# A nanobody against an Actinomycetes helix-hairpin-helix protein

An aspartate in a loop between helices was the centerpiece of this site on the helix-hairpin-helix domain-containing protein from Actinomycetes. All three CDRs of the starting nanobody converged on it.

Target sequence: MSAGARCLGRSLSAMSTTNDAGPVFDGVKIGRPATGALLAAGYRTLPDLPDDLDALLRLHGVGPKAVGLLHEALSSAP

Starting nanobody: QVQLQESGGGVVGPGGSLRLACAFSGRTDYLRAFAWFRQTPGEERDFVAAITWKSGKTSYGDFVEGRFTITRDNAKNTVNLQMNFLKPEDTADYYCAAGVTSSSRENYNYWGQGTQVTVSS

Computed backbone of the complex, before any changes:
């Protein structure tokens, strides 16, 4: 729920903890910007991720480090 | 955690056909890239074909020249290689491989034990 209603001059802290999706995506610590971007794009779990992990680089907030961490988690963790 | 088992190899005459199958089991819900490679003694592995799991996008090594077709069956957890118009130079051990992404960073961490294809007159 990230409706723009909080942008009607109510608070500069709208980016505070209430909008914080946290830094952990399905058990993988990829950081807050990357986690938020994946959730906003509709990915909720590791099996939801696309065939080509490098496609995630197109999402604002997802960088090579985050993709690398996801790749490592999928490859090494049962 | 992931096991791949090839089948379908054998001996066939030139111009013949074989269908290889790769069954995978274990923790398979994260697998996204599947490929066939082949190798003859004393040579490096040659890429034969690849397929992506969700989208089914395929690619082939140049030597295939339209003779082989890779397919997948998501319900049966199998990947198949239909090989037509076989030539003596196709004689090799064929290996199934799998990885967790179809991106260029994928190094295929899971391999089968191979199945021999022999094309002889």
């Amino acid at each position: 729920m990230s409706a723009g209603a909080r942008c009607l001059g109510r608070s500069l802290s709208a980016m505070s903890t209430t909008n914080d999706a946290g830094p952990v995506f399905d058990g993988v610590k990829i950081g807050r910007p990357a986690t938020g971007a994946l959730l906003a794009a509709g990915y909720r779990t590791l099996p939801d991720l696309p065939d080509d992990l490098d496609a995630l680089l197109r999402l604002h907030g997802v960088g090579p480090k985050a993709v690398g961490l996801l790749h490592e988690a999928l490859s090494s963790a049962p | 955690q992931v096991q791949l088992q090839e089948s379908g190899g054998g001996v066939v005459g030139p111009g013949g056909s074989l269908r290889l199958a790769c069954a995978f089991s274990g923790r398979t819900d994260y697998l996204r890239a599947f490929a066939w490679f082949r190798q003859t003694p004393g040579e490096e592995r040659d890429f034969v074909a690849a397929i992506t799991w969700k989208s089914g996008k395929t690619s082939y090594g140049d030597f295939v020249e339209g003779r082989f077709t890779i397919t997948r069956d998501n319900a049966k957890n199998t990947v198949n290689l239909q090989m037509n118009f076989l030539k003596p130079e196709d004689t090799a051990d064929y290996y199934c491989a799998a990885g967790v992404t179809s991106s260029s960073r994928e190094n295929y961490n899971y391999w089968g034990q191979g199945t021999q294809v022999t094309v002889s007159s």

That aspartate was target D51. On one side of it, the binder's CDR1 covered L46, P47 and the target's C-terminal end, and on the other, CDR3 reached L53, D54 and H71. Numbering runs sequentially along each chain and follows no antibody scheme.

The structures, and whether each mutation helped or hurt binding, were computed, and no experiment checked them. Each candidate was made from the reference, meaning the best design at that point, and compared with it.

## S103L

S103L, in CDR3, was far inferior to the starting design by the score. The serine had rested against target D54, whereas the leucine candidate could not be placed on the target with confidence. A larger, nonpolar group may have been a poor neighbor for the carboxylate.

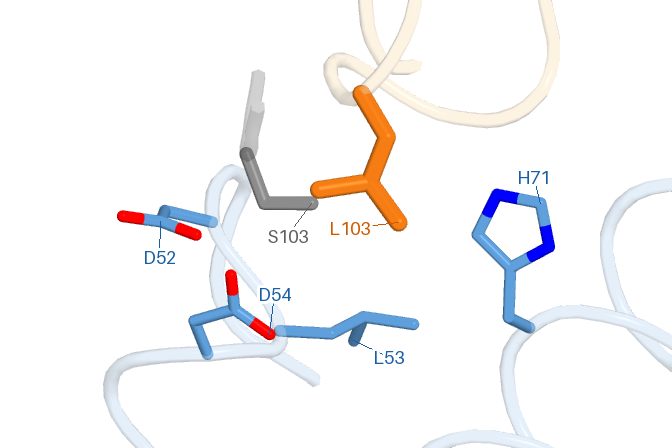
S103L near target D52, L53, D54 and H71, with the old side chain in gray, the new one in orange and target residues in blue. Throughout, dashed lines are the polar contacts of just the one model drawn; the text goes by what most predictions agree on, which may be fewer bonds.

## R27M

The CDR1 mutation R27M was predicted to impair binding severely. Arginine had hydrogen-bonded to the backbone of target L74 and A77 and lain against P78. A methionine side chain cannot donate such bonds, but without a reliable model of the complex, that explanation remained tentative.

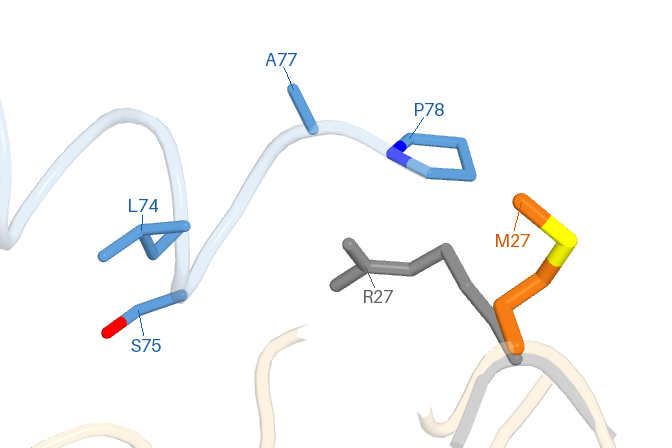
R27M, with the variant laid onto the earlier design's pose, beside target L74, S75, A77 and P78.

## S102D

By the score, S102D in CDR3 was much inferior to the reference. The serine had touched target D51 and hydrogen-bonded to the backbone of D51 and D52. No dependable arrangement emerged for the candidate, plausibly because it brought a negative charge to an already acidic loop.

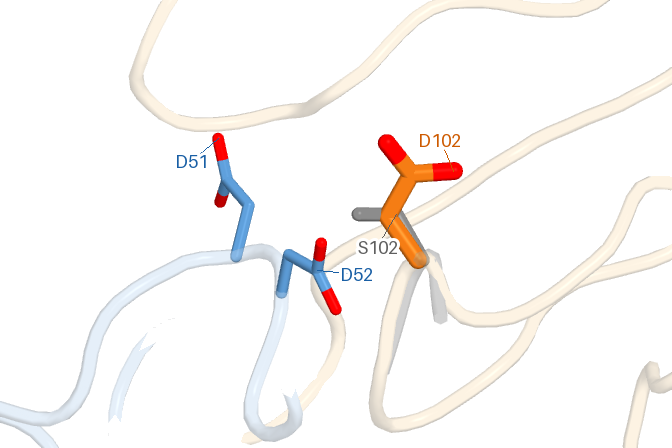
S102D beside target D51 and D52.

## N109Q

N109Q, late in CDR3, was predicted to improve binding and became the reference. Asparagine had only grazed target S75, while glutamine formed a hydrogen bond with it. The extra methylene probably gave the same amide group the reach it needed.

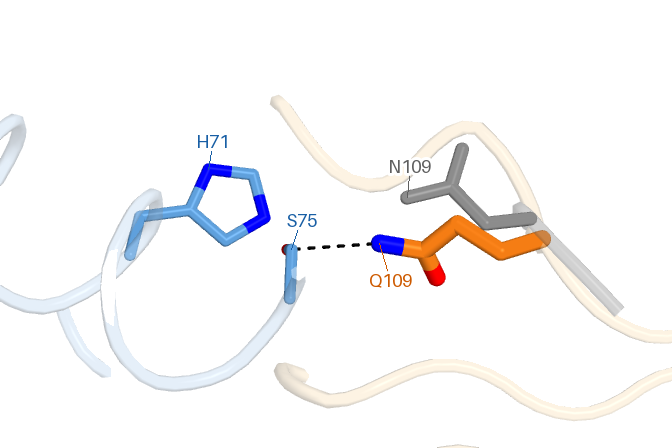
N109Q with target H71 and S75.

## R27W

R27W was far inferior by the score to the new reference. There, the arginine bonded to the backbone of target L74 and leaned on A77. Tryptophan lay against P78 instead and made no hydrogen bond, suggesting that a broad ring alone could not replace the polar contact.

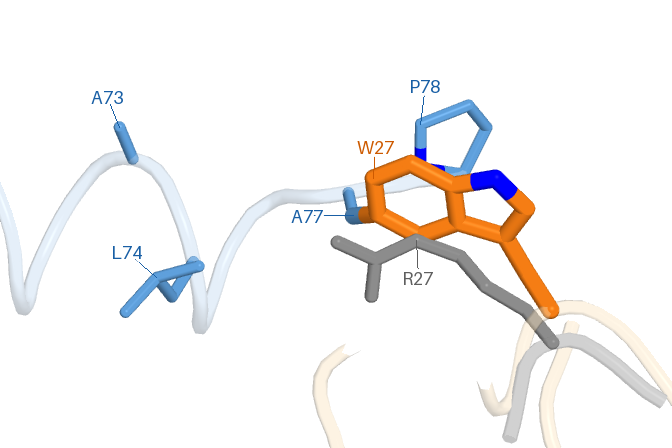
R27W near target A73, L74, A77 and P78.

## Y30W

A large impairment of binding was predicted for Y30W in CDR1. Tyrosine had sat on a nonpolar patch formed by target P47, L74 and A77. Tryptophan kept those contacts and added L46, but binder S102 lost its packing against D51 and its bond to the D52 backbone. The bigger ring may have shifted the binder at the expense of CDR3.

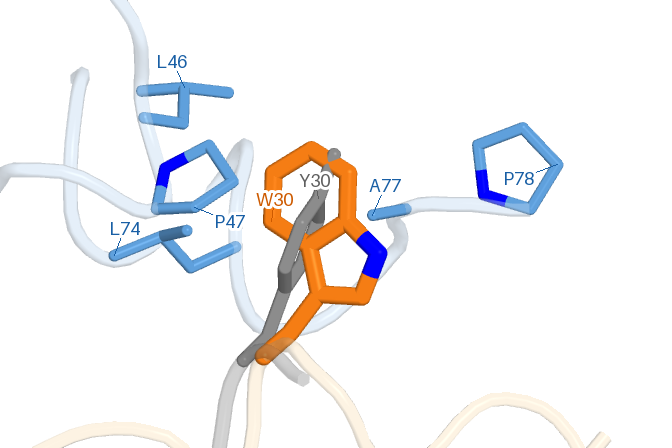
Y30W among target L46, P47, L74, A77 and P78.

## E106Y

The CDR3 mutation E106Y was superior by the score and was carried forward with N109Q. The glutamate, hydrogen-bonded to target H71 in the starting model, hardly reached it in the reference. Tyrosine packed against the histidine, a pairing that suits flat rings.

Elsewhere, binder S103 gained a hydrogen bond to target D54, and binder Y110 gained one to the S75 backbone. Binder T101 and R105 stopped packing against H71, as did S102 against D51, so the benefit may have reflected the whole rearrangement.

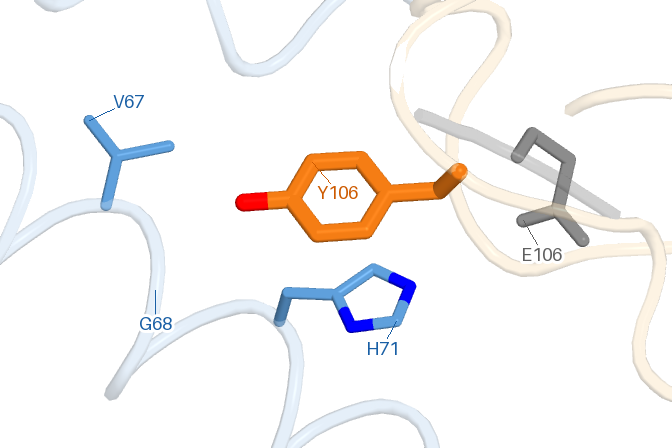
E106Y beside target V67, G68 and H71.

## S102F

S102F was predicted to impair binding greatly. The main-chain hydrogen bond to target D51 survived, but the serine's other bonds to the D51 and D52 backbone disappeared, as did the bond from binder Y110 to the S75 backbone. Together with S102D, this suggested a need for a small hydroxyl side chain here.

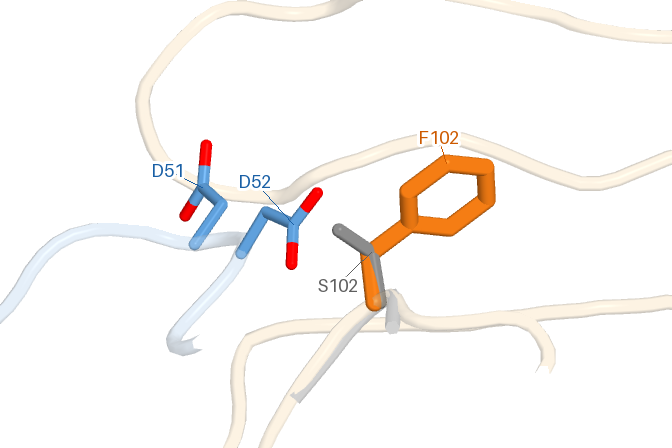
S102F next to target D51 and D52.

## R105N

The score did not separate R105N, in CDR3, from the reference, so arginine stayed. Its salt bridge with target D54 became a hydrogen bond from asparagine. A neutral polar partner apparently served about as well as a charged one.

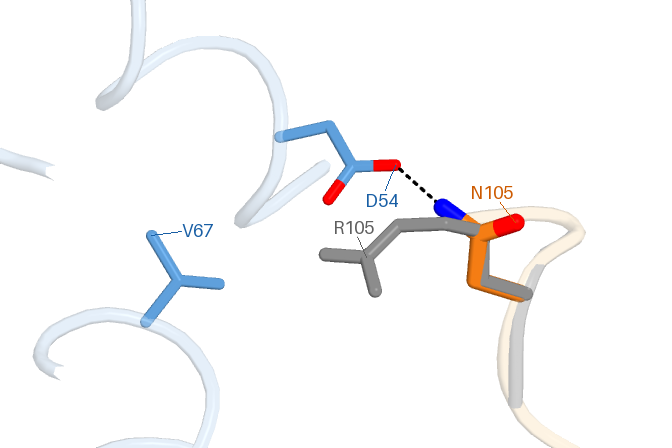
R105N with target D54 and V67.

## S103Y

S103Y proved greatly inferior by the score. Serine had hydrogen-bonded to target D54, whereas tyrosine merely pressed against it. Although tyrosine also carries a hydroxyl, its ring probably held that group too far out to take over the serine's role.

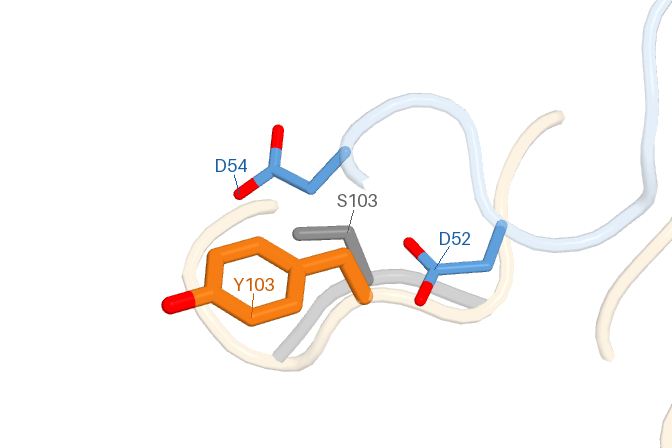
S103Y beside target D52 and D54.

## S55T

Predicted binding was essentially unchanged by S55T in CDR2, and the mutation was not kept. Both residues hydrogen-bonded to target D51 through backbone and side chain. Threonine preserved the hydroxyl, and its added methyl seemed to make little difference.

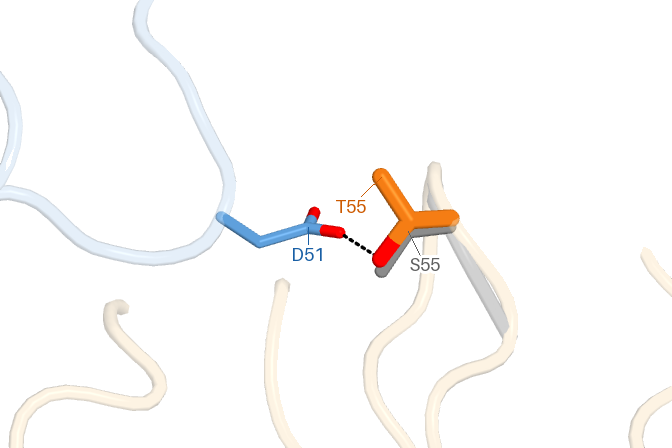
S55T at target D51.

## T52H

T52H, also in CDR2, was predicted to impair binding sharply. Threonine had both touched target D51 and hydrogen-bonded to it, and histidine kept only the packing. Binder S102 gained contact with D51, but Q109 lost its bond to target S75. The ring likely could not present a donor where the short hydroxyl had been.

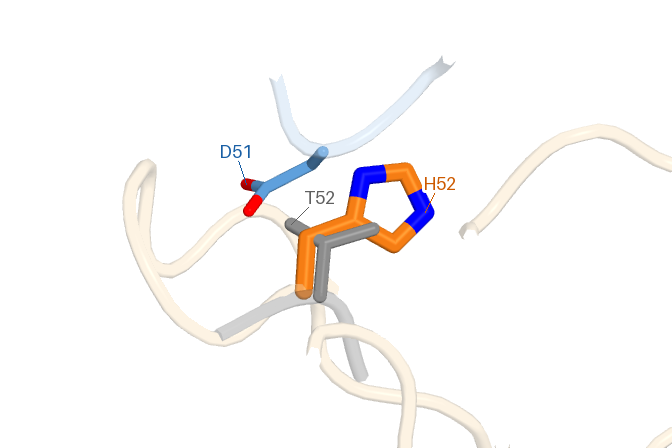
T52H next to target D51.

## Y106D

Y106D was inferior to the reference by the score. The tyrosine's packing against target H71 dwindled to a marginal contact from aspartate. Binder T101 regained contact with H71, which apparently did not make up for the missing ring.

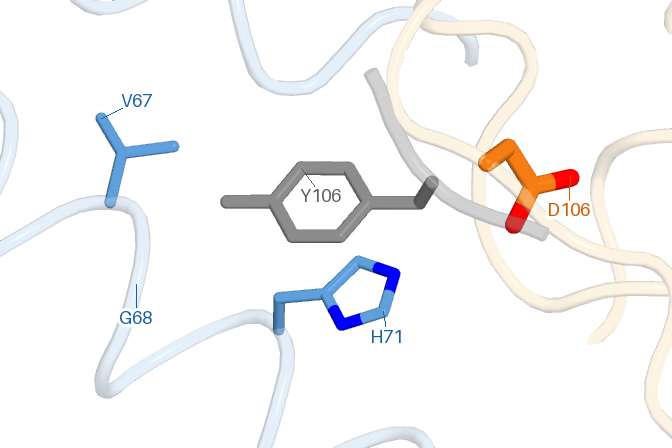
Y106D near target V67, G68 and H71.

## R27H

An improvement in binding was predicted for R27H, which joined N109Q/E106Y in the reference. By this stage the arginine lay against target P78 and bonded to its backbone. Histidine kept both interactions and also packed against A77. Its compact polar ring may have fitted the chain end while still hydrogen-bonding, a combination seen with neither methionine nor tryptophan.

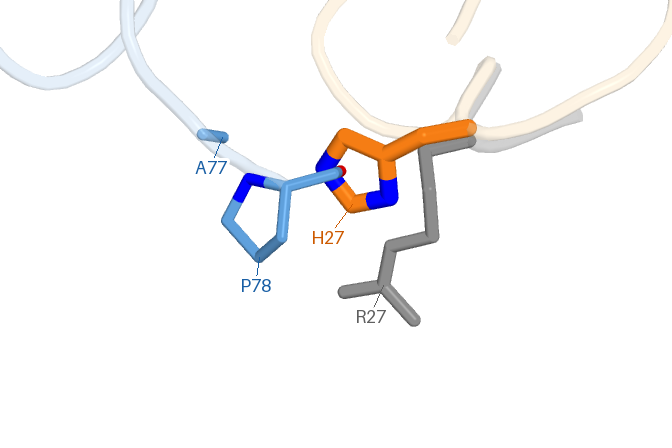
R27H with target A77 and P78.

## Y106N

Against the updated reference, Y106N was far inferior by the score. Tyrosine had rested on target H71, while asparagine kept no consistent contact with the target. The small amide was probably too short to span the gap.

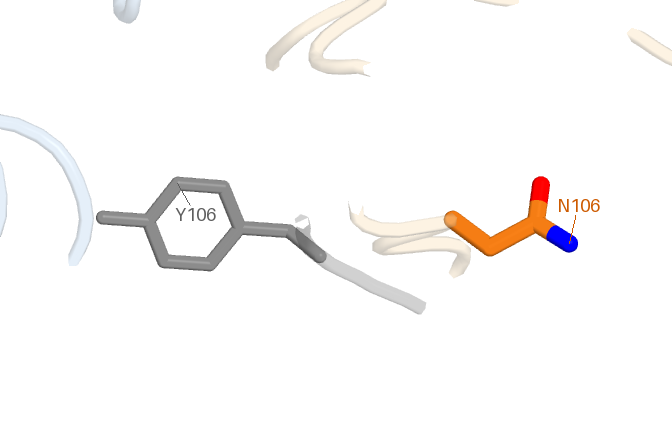
Y106N, with the old binder laid onto the new pose and no target residue near enough to draw.

## T52K

T52K was predicted to impair binding by a wide margin. Lysine touched target D51 but lost the threonine's hydrogen bond and formed no salt bridge in its place. New packing by binder S102 on D51 and binder R105 on D54 did not compensate. As with histidine, donor placement seemed decisive, and an opposite charge was not enough.

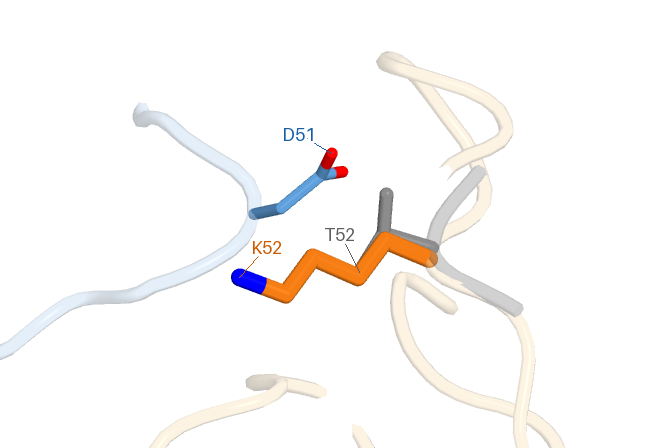
T52K beside target D51.

## Y106D in the R27H background

Repeated on the reference carrying H27, Y106D was much inferior by the score. The tyrosine's contact with target H71 vanished, and aspartate found no stable partner. Binder T101 again picked up H71, but this time S103 lost its hydrogen bond and R105 its salt bridge to target D54. Those further losses may explain the larger penalty.

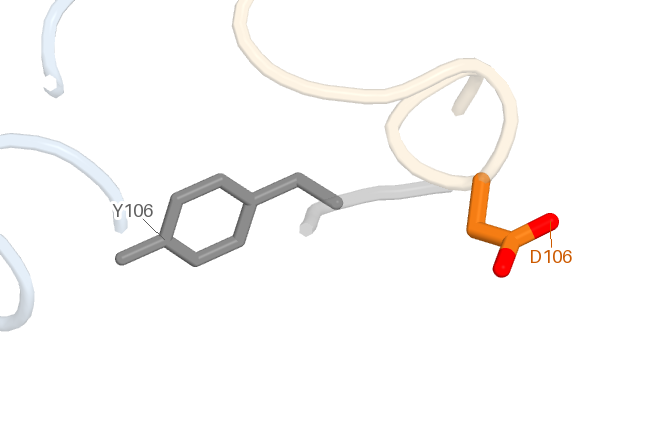
Y106D, with the old binder superimposed on the new pose and no target residue within drawing range.

## R32I

The prediction for R32I in CDR1 was a severe impairment of binding. Arginine had hydrogen-bonded to the backbone of target P47 and lain against D51. The candidate gave no trustworthy bound structure, so the cause was uncertain, although isoleucine lacks both the reach and the donor groups of arginine.

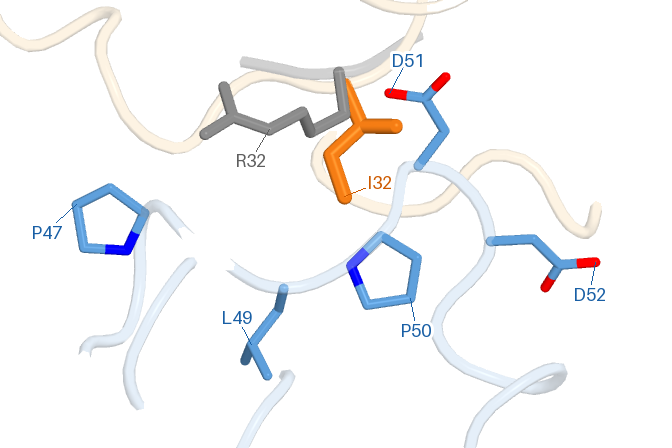
R32I, with the variant placed on the earlier design's pose, near target P47, L49, P50, D51 and D52.

## S103I

S103I was inferior by the score, and by a long way. Serine had packed against target D54 and hydrogen-bonded to it, while the isoleucine candidate could not be positioned reliably. This matched the leucine and tyrosine results and pointed to a need for a small polar residue.

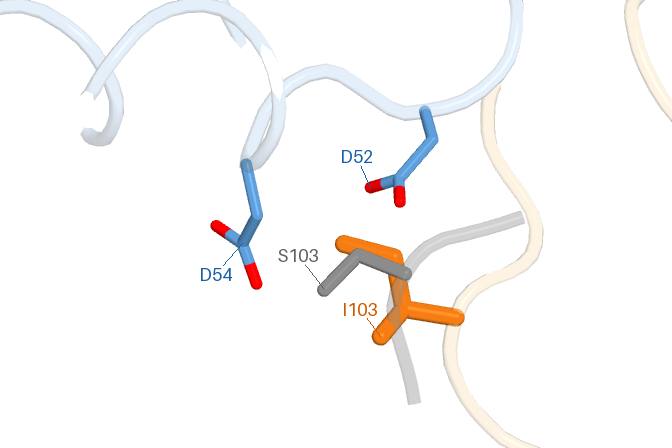
S103I with target D52 and D54.

## R27H/E106Y/N109Q

The best design overall carried R27H/E106Y/N109Q. It was far superior to the starting nanobody by the score, and its interface was predicted with confidence.

Final nanobody: QVQLQESGGGVVGPGGSLRLACAFSGHTDYLRAFAWFRQTPGEERDFVAAITWKSGKTSYGDFVEGRFTITRDNAKNTVNLQMNFLKPEDTADYYCAAGVTSSSRYNYQYWGQGTQVTVSS

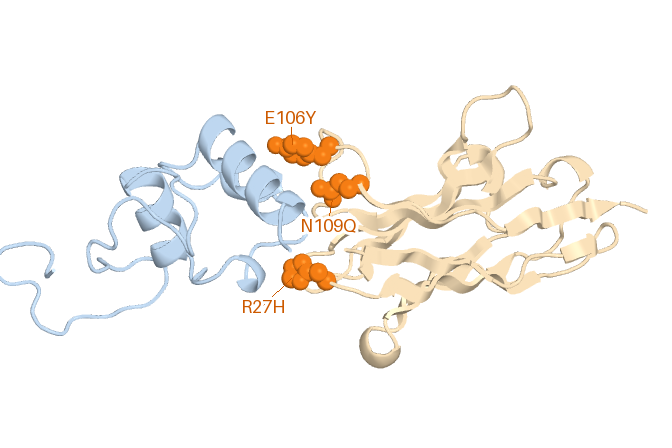
The whole final complex, with the target in pale blue, the binder in pale orange and the side chains changed by R27H/E106Y/N109Q as orange spheres.

## What the predictions favored

At the acidic stretch from target D51 to D54, the predictions favored short hydroxyl side chains: binder T52 at D51, S102 at the loop backbone and S103 at D54. Every replacement tried at these positions was heavily penalized, whether nonpolar, aromatic or charged. Binder R32, reaching the P47 backbone, also appeared worth keeping, though only isoleucine was tried in its place. Positions 55 and 105 were more forgiving, accepting threonine and asparagine respectively, each of which preserved a polar contact. Binder K54, V100 and T101 contacted the target too but were never varied.

The predicted gains came around the target's last helix and tail. They favored histidine at binder position 27 against A77 and P78, tyrosine at 106 against H71, and glutamine at 109, long enough to bond to S75. On the neighboring nonpolar patch, tyrosine was preferred to tryptophan at binder position 30.

The models argued against extra bulk at binder positions 52, 102 and 103, negative charge at 102, methionine or tryptophan at 27, and short polar residues at 106. Overall, they favored preserving the close hydrogen bonds around target D51 and D54 while improving the fit along the C-terminal segment.